Target, an Hsp20/alpha crystallin family protein from a Bryobacteraceae bacterium: MTVFLFSAPRQVAEWSPAVDIYRTVNGWILKFDLAGVRLEDVHVHFGKRCVKLSGVRRDSMLEDFCTHYSMEITYSRFERTVDLPEDLDAVKSRLEYQDGILLVRITRREEKTNE

Starting nanobody, numbered sequentially along the chain: QVQLVESGGGLVQAGGSLRLSCAVSGRSLSRGIKGWFRQAPGKEREFVAGINGADGTRYVADSAKGRFTISRDNAKNSVYLQMDSLKPEDTALYYCAAGPPVTGPNPGDLDLYIYWGQGTQVTVSS

The two are predicted to dock like this:
């Protein structure tokens, strides 16, 4: 618990989404498993040599007559940082989101690939 | 899903003004990035203006700086482009686009936008 820092609210991430990283001829593909996450609750940050994913997975189940029996799915704040071995300031990035999978396609610029 | 519908285009004399509207229906992306892009015949689609939904930061392409203003109305789930001092070279099909909250890269990178509208035509006569 942070004793006095409340202007930049922070919750500890309890979940780190799985990611597959593909090296392609023109760059990279990052495939994040965000099952159950709404796109509006995802934040993608492109740093110099990393892609940082953060957000929250919300539990929408409302049931008055049940108790927890066995709970394995984490419905909480999440974070995942993927460090890459090259600078990302000279790349183009494409985002796709379907069926709980976020794809981040990173391609090198003009002398390489143009969208 | 998410649907974007542009309106407010039309024919206008050089020096005139238009206000484009983009209604977002379906699942809200209020915290996400929103942008206006345009495409003239035979040219590539280009960024015009964008707004970061999380902090309200606005971005305007150099070609539109000082003339165009992007704004939003979260209660109406809408994004607006006020276009003043219009020039014939502003003639294009204008698209509204939306994506998740993103920071780092230039918000004018069209590949960051996942959902796209059909476009509204703006024609500026001299």
């Amino acid at each position: 618990m942070t004793v006095f820092l409340f202007s930049a609210p922070r919750q500890v991430a309890e979940w780190s989404p799985a990611v597959d990283i593909y090296r392609t001829v023109n760059g990279w593909i990052l495939k994040f498993d965000l099952a159950g996450v709404r796109l509006e609750d995802v934040h993608v940050h492109f740093g110099k040599r990393c892609v940082k994913l953060s957000g929250v997975r919300r539990d929408s189940m409302l049931e008055d007559f049940c108790t927890h029996y066995s709970m394995e799915i984490t419905y909480s704040r999440f974070e995942r940082t993927v460090d890459l071995p090259e600078d990302l300031d000279a790349v183009k990035s494409r985002l796709e989101y379907q069926d709980g999978i976020l794809l981040v396609r990173i391609t090198r610029r003009e002398e390489k690939t143009n969208e | 899903q998410v649907q974007l519908v542009e309106s407010g285009g039309g024919l206008v004399q050089a020096g005139g003004s238009l206000r484009l509207s983009c209604a977002v229906s379906g699942r809200s992306l209020s915290r996400g990035i929103k942008g206006w892009f345009r495409q003239a015949p035979g040219k590539e689609r280009e960024f015009v203006a964008g707004i970061n939904g999380a902090d309200g930061t606005r971005y305007v392409a150099d070609s539109a700086k000082g003339r165009f203003t992007i704004s939003r109305d979260n209660a109406k789930n809408s994004v607006y482009l006020q276009m003043d001092s219009l020039k014939p070279e502003d003639t294009a099909l204008y698209y509204c686009a939306a994506g998740p909250p993103v920071t780092g890269p230039n918000p004018g990178d069209l590949d960051l936008y996942i959902y796209w509208g059909q476009g509204t035509q703006v024609t500026v006569s001299s």

All structures and effects on binding here came from prediction, and none was measured.

## Step 1: L112Q

L112Q made predicted binding weaker than in the starting design, our first incumbent. This CDR3 leucine had rested against the target's F46, S93 and L95, a largely hydrophobic patch. The glutamine variant could not be placed with confidence, but a polar amide was presumably a poor match for that surface. The starting design stayed.

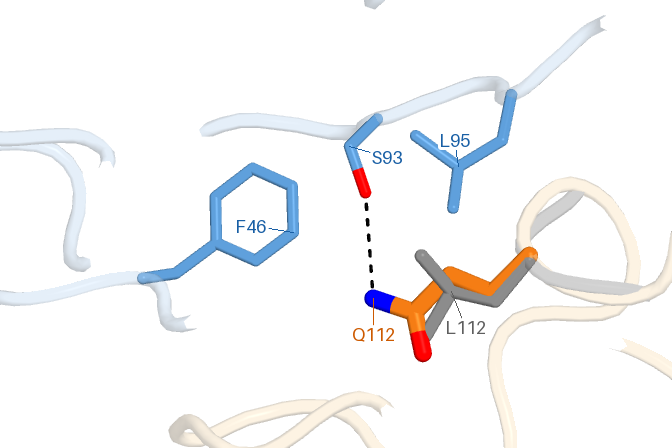
L112Q beside target F46, S93 and L95, with the old side chain in gray, the new one in orange and target residues in blue. These views use one predicted model apiece and draw its polar contacts as dashes; some don't hold up in repeat predictions, and the text doesn't count them.

## Step 2: R27K/L112V

R27K/L112V, in CDR1 and CDR3, had a neutral influence on predicted binding. The binder's R27 had lain against target R38 and E40, close to the like charge of R38, whereas lysine found no stable contact. Valine at 112 kept target L95 but no longer reached F46 or S93, and binder P105 lost F46 too. Relief of charge repulsion may have offset the lost packing, though the pair left that unresolved. Neither mutation was kept.

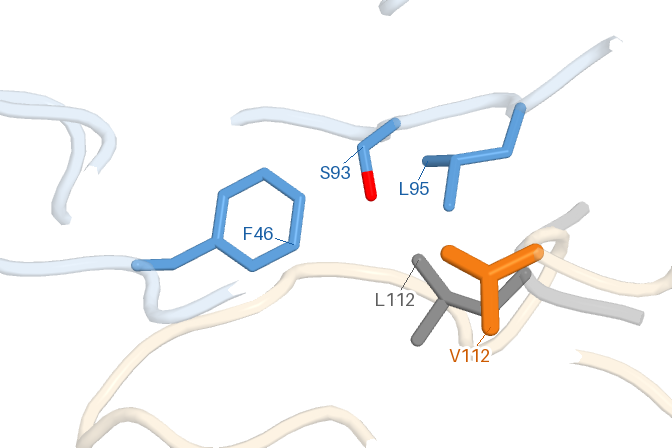
L112V with target F46, S93 and L95.

## Step 3: T103I

The T103I variant was predicted to be a far worse binder than the incumbent. This CDR3 threonine had hydrogen-bonded to target H43 and H45, while its backbone paired with V44 and F46 on the same strand. Isoleucine gave no reliable pose. It removed the hydroxyl and added bulk, probably a bad combination so close to two histidines, and it was discarded.

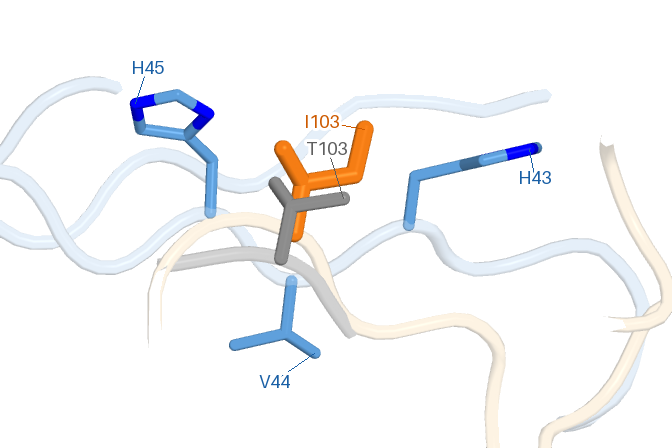
T103I with target H43, V44 and H45.

## Step 4: G104N/D111Q

For this binder, G104N/D111Q greatly hindered predicted binding. Both positions lay in CDR3: G104 had only grazed target H45 and F46, while D111 had packed against target R94, formed a salt bridge with it and made a backbone hydrogen bond to L95. The variant's pose was too uncertain to interpret. Crowding at 104 or loss of the charge at 111 could have contributed, and the incumbent stood.

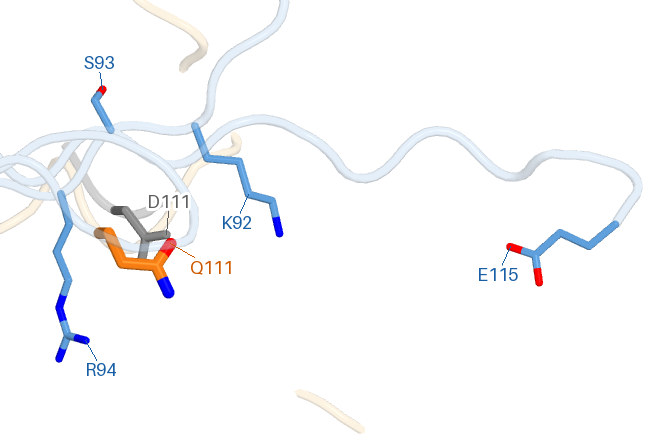
D111Q with target K92, S93, R94 and E115.

## Step 5: R27G/G104R

Next came R27G/G104R, which lowered the expected affinity relative to the incumbent. It removed the CDR1 side chain lying on target R38 and E40 and put a long, charged one beside target H45 and F46. Again the model settled on no convincing complex. Two setbacks now involved a larger residue at binder position 104, a suggestive pattern, although each had a second mutation. The pair was dropped.

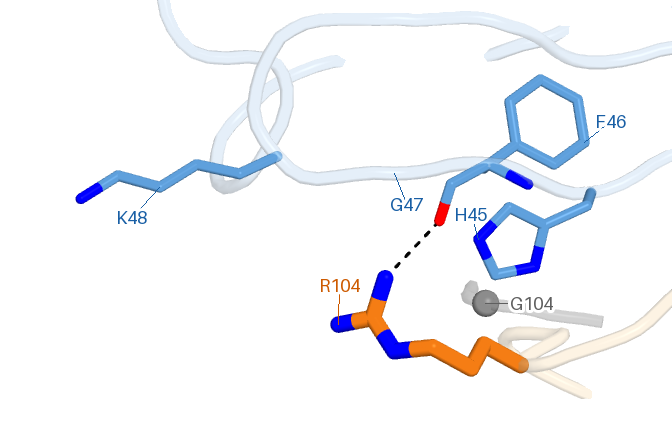
G104R with target H45, F46, G47 and K48.

## Step 6: P105Y

The P105Y mutant was classed as strongly affinity-enhancing in the prediction. The CDR3 proline had packed against target F46, yet the tyrosine only brushed it. The gain appeared nearby, where binder V102 now packed against target V44. The tyrosine's own contacts did not explain so large an effect; perhaps removing the proline ring let the loop settle better along the target strand. This variant became the incumbent.

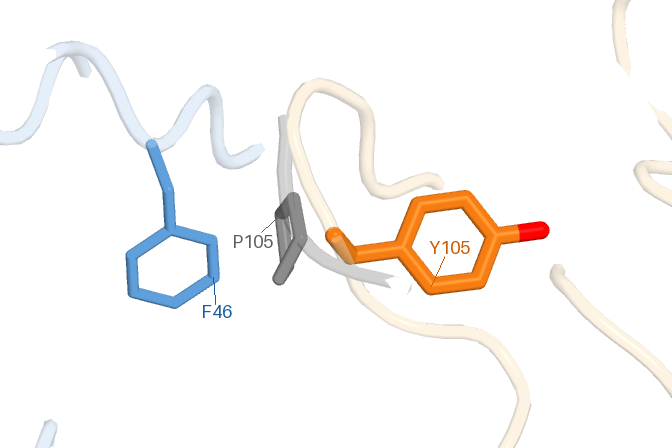
P105Y with target F46.

## Step 7: I114L

I114L was about equivalent to the incumbent in predicted binding. The CDR3 isoleucine had touched target L39 and L95, while leucine kept L95 and exchanged L39 for Y97. One hydrophobic contact apparently paid for the other, and isoleucine was retained.

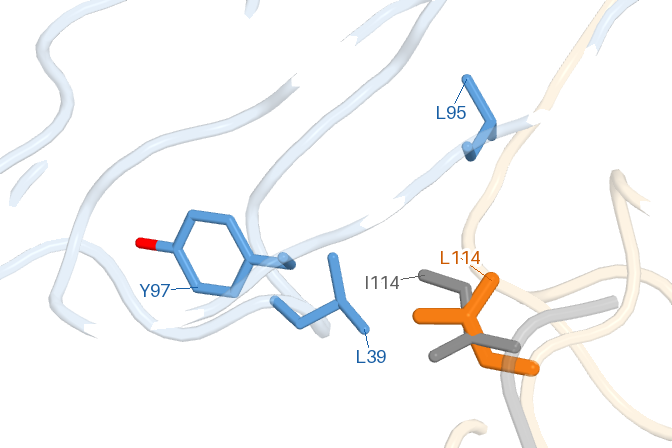
I114L with target L39, L95 and Y97.

## Step 8: I114V

I114V, at the same CDR3 position, disfavored binding in the model. Valine still reached target L39 but lost L95, with nothing in exchange. Both larger side chains had held L95, so this position seemed to need enough length to reach it. Isoleucine stayed.

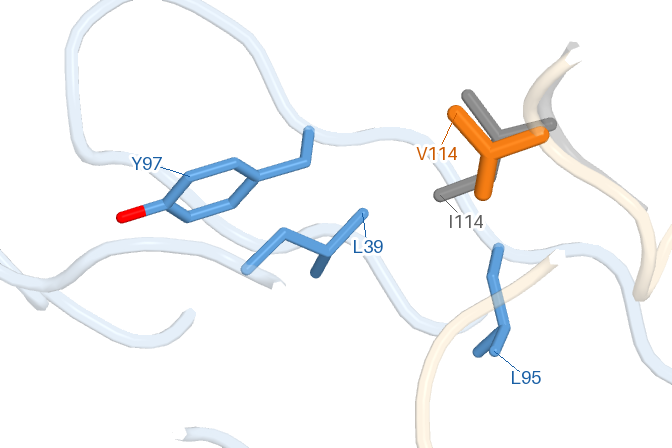
I114V with target L39, L95 and Y97.

## Step 9: T103S/D111G

The T103S/D111G variant came out as a better predicted binder than the incumbent. Serine kept the hydrogen bonds to target H43 and H45 and the backbone pairing with V44 and F46, giving up threonine's packing on H43. Glycine kept the backbone bond to target L95 and shed the packing on R94, with which the incumbent's aspartate no longer showed a salt bridge. Binder V102 also lost its contact with target V44.

These losses did not explain the gain. Smaller side chains may have eased the backbone's fit, but neither mutation could be credited alone. Both were carried forward.

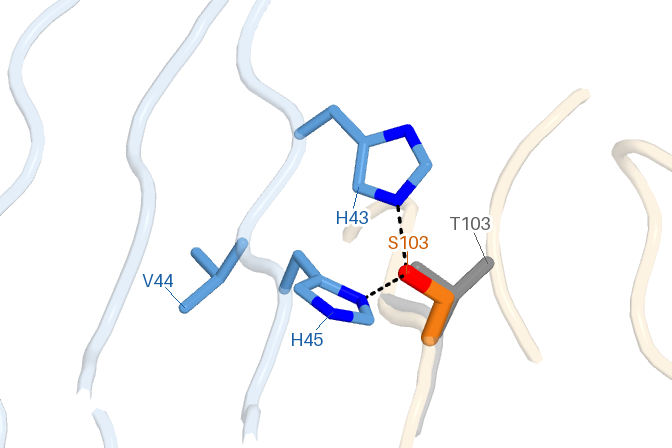
T103S with target H43, V44 and H45.

## Step 10: R27G

For this binder, R27G was binding-neutral in the prediction. Arginine had packed against target R38 and E40, and glycine made only glancing contact with E40, so that CDR1 packing seemed to be worth little. This pointed toward G104R as the liability in step 5, although the background had since changed. The incumbent was unchanged.

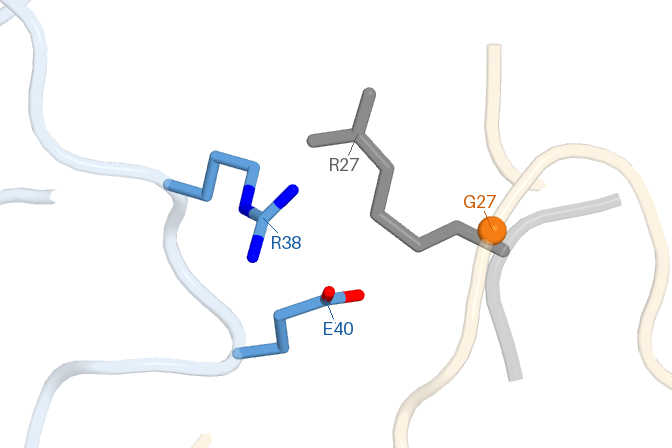
R27G with target R38 and E40.

## Step 11: S28P/G104A

With S28P/G104A, computed affinity was neither raised nor lowered appreciably. In CDR1, proline lost the serine's faint contact with target E40. In CDR3, alanine skimmed target H45 and F46 much as glycine had, while binder L112 lost its packing on target S93. A methyl group at 104 thus appeared tolerable, at least in this pairing, but neither mutation was adopted.

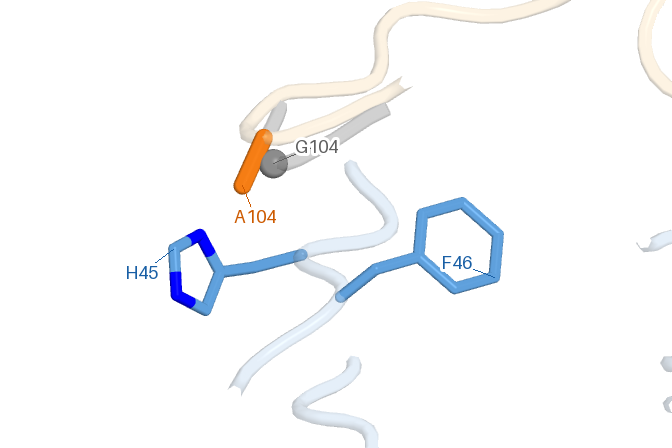
G104A with target H45 and F46.

## Step 12: P101Q

The prediction classed P101Q as affinity-enhancing. This CDR3 proline had packed against target V42 and H43 and made a backbone hydrogen bond to V44. Glutamine kept the H43 contact and the backbone bond but lost V42, so no new contact accounted for the improvement. Proline constrains the backbone and lacks an amide hydrogen, and its removal plausibly suited a segment pairing with a strand. The variant became the incumbent.

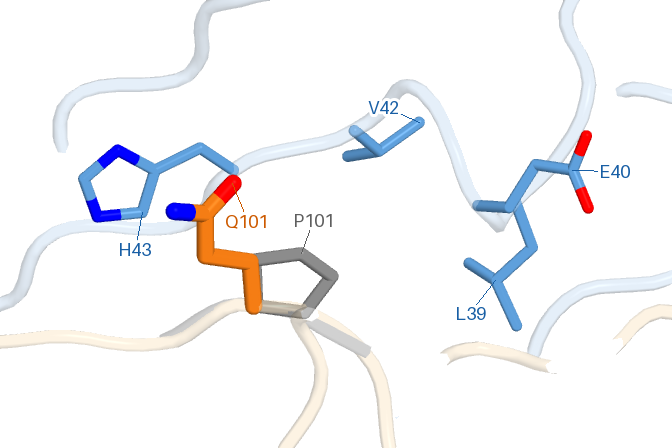
P101Q with target L39, E40, V42 and H43.

## Step 13: R58T/Q101N

R58T/Q101N roughly matched the incumbent in modelled affinity. Binder position 58, in CDR2, had no lasting contact with the target as either residue. Asparagine at 101 reproduced glutamine's packing on target H43 and its backbone bond to V44, suggesting that the exact side-chain length mattered little. The incumbent stayed.

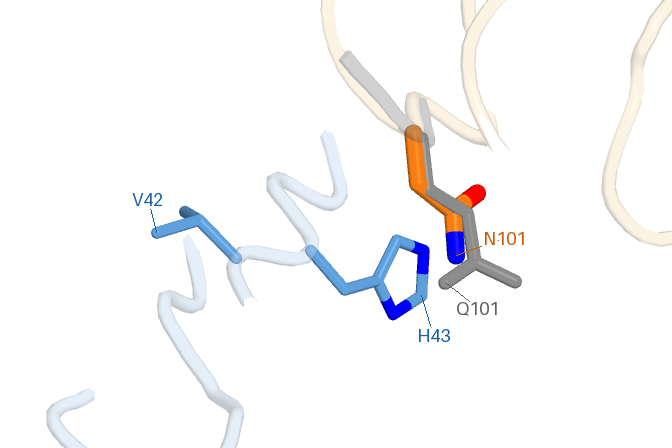
Q101N with target V42 and H43.

## Step 14: S103A

Within CDR3, S103A disfavored predicted binding. Alanine preserved the backbone pairing with target V44 and F46 and packed against H45, but the hydrogen bonds to H43 and H45 were gone. A new bond from binder Q101 to the backbone of target E40 evidently did not compensate. With threonine and serine accepted, and isoleucine and alanine both costly, the hydroxyl looked like the important feature. Serine was kept.

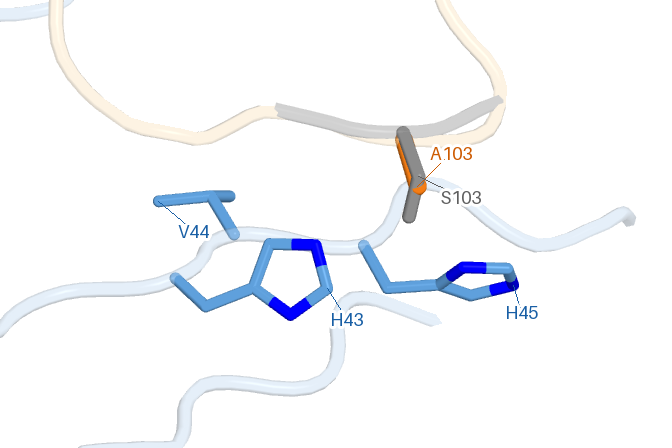
S103A with target H43, V44 and H45.

## Step 15: G111A

The G111A variant was expected to be a worse binder than the incumbent. Alanine kept the backbone bond to target L95 and added packing on R94, and binder Q101 gained a backbone bond to target V42. However, binder D109 lost its packing on target K92 and S93 and its hydrogen bond to the S93 backbone. The methyl group may have shifted this stretch of CDR3 at the expense of those contacts, and glycine remained.

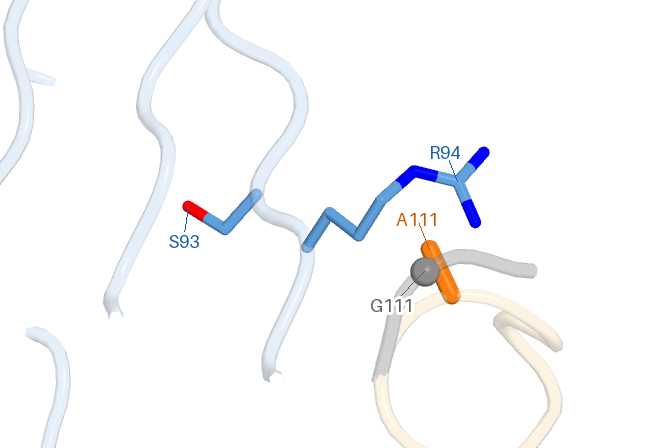
G111A with target S93 and R94.

## Step 16: Q101N/N106D

For this binder, Q101N/N106D left predicted binding about where it was. Asparagine at 101 again kept the contacts with target H43 and V44. At CDR3 position 106, where asparagine had made no stable contact, aspartate formed a salt bridge with target R109. It brought no evident net gain, perhaps because ion pairs must compete with water, and the pair was not adopted.

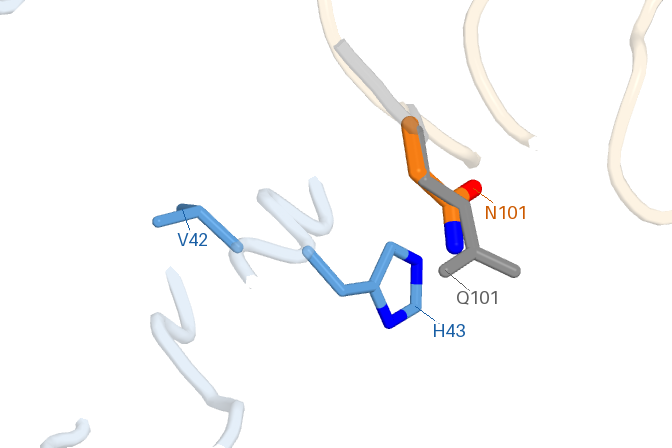
Q101N with target V42 and H43.

## What the target wanted

The best design overall, from step 12, carried P101Q/T103S/P105Y/D111G. It had a confidently modelled interface and was predicted to bind far better than the start.

Final sequence: QVQLVESGGGLVQAGGSLRLSCAVSGRSLSRGIKGWFRQAPGKEREFVAGINGADGTRYVADSAKGRFTISRDNAKNSVYLQMDSLKPEDTALYYCAAGPQVSGYNPGDLGLYIYWGQGTQVTVSS

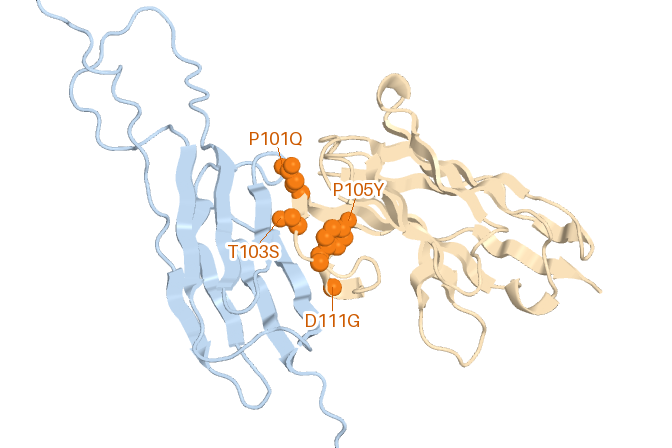
The whole final complex, with the target in pale blue, the binder in pale orange and side chains that differ from the start as orange spheres.

The predictions favored a CDR3 that paired its backbone with two target strands, through binder 101 and 103 to target V44 and F46, and through binder 111 to target L95. Position 103 needed a small hydroxyl side chain for target H43 and H45. Glycine beat alanine at 111, apparently by letting binder D109 reach target K92 and S93. Tyrosine at 105 and glutamine at 101 each did better than proline, with asparagine a likely alternative at 101.

Around these hydrogen bonds, binder P100, V102, L112, I114 and Y115 covered the hydrophobic surface of target L39, F46 and L95. The models favored a nonpolar residue at 112 and isoleucine or leucine at 114. They argued against glutamine at 112, valine at 114, loss of the hydroxyl at 103 and, less certainly, anything much larger than alanine at 104. The arginine at binder 27 and an added salt bridge from 106 appeared to offer little.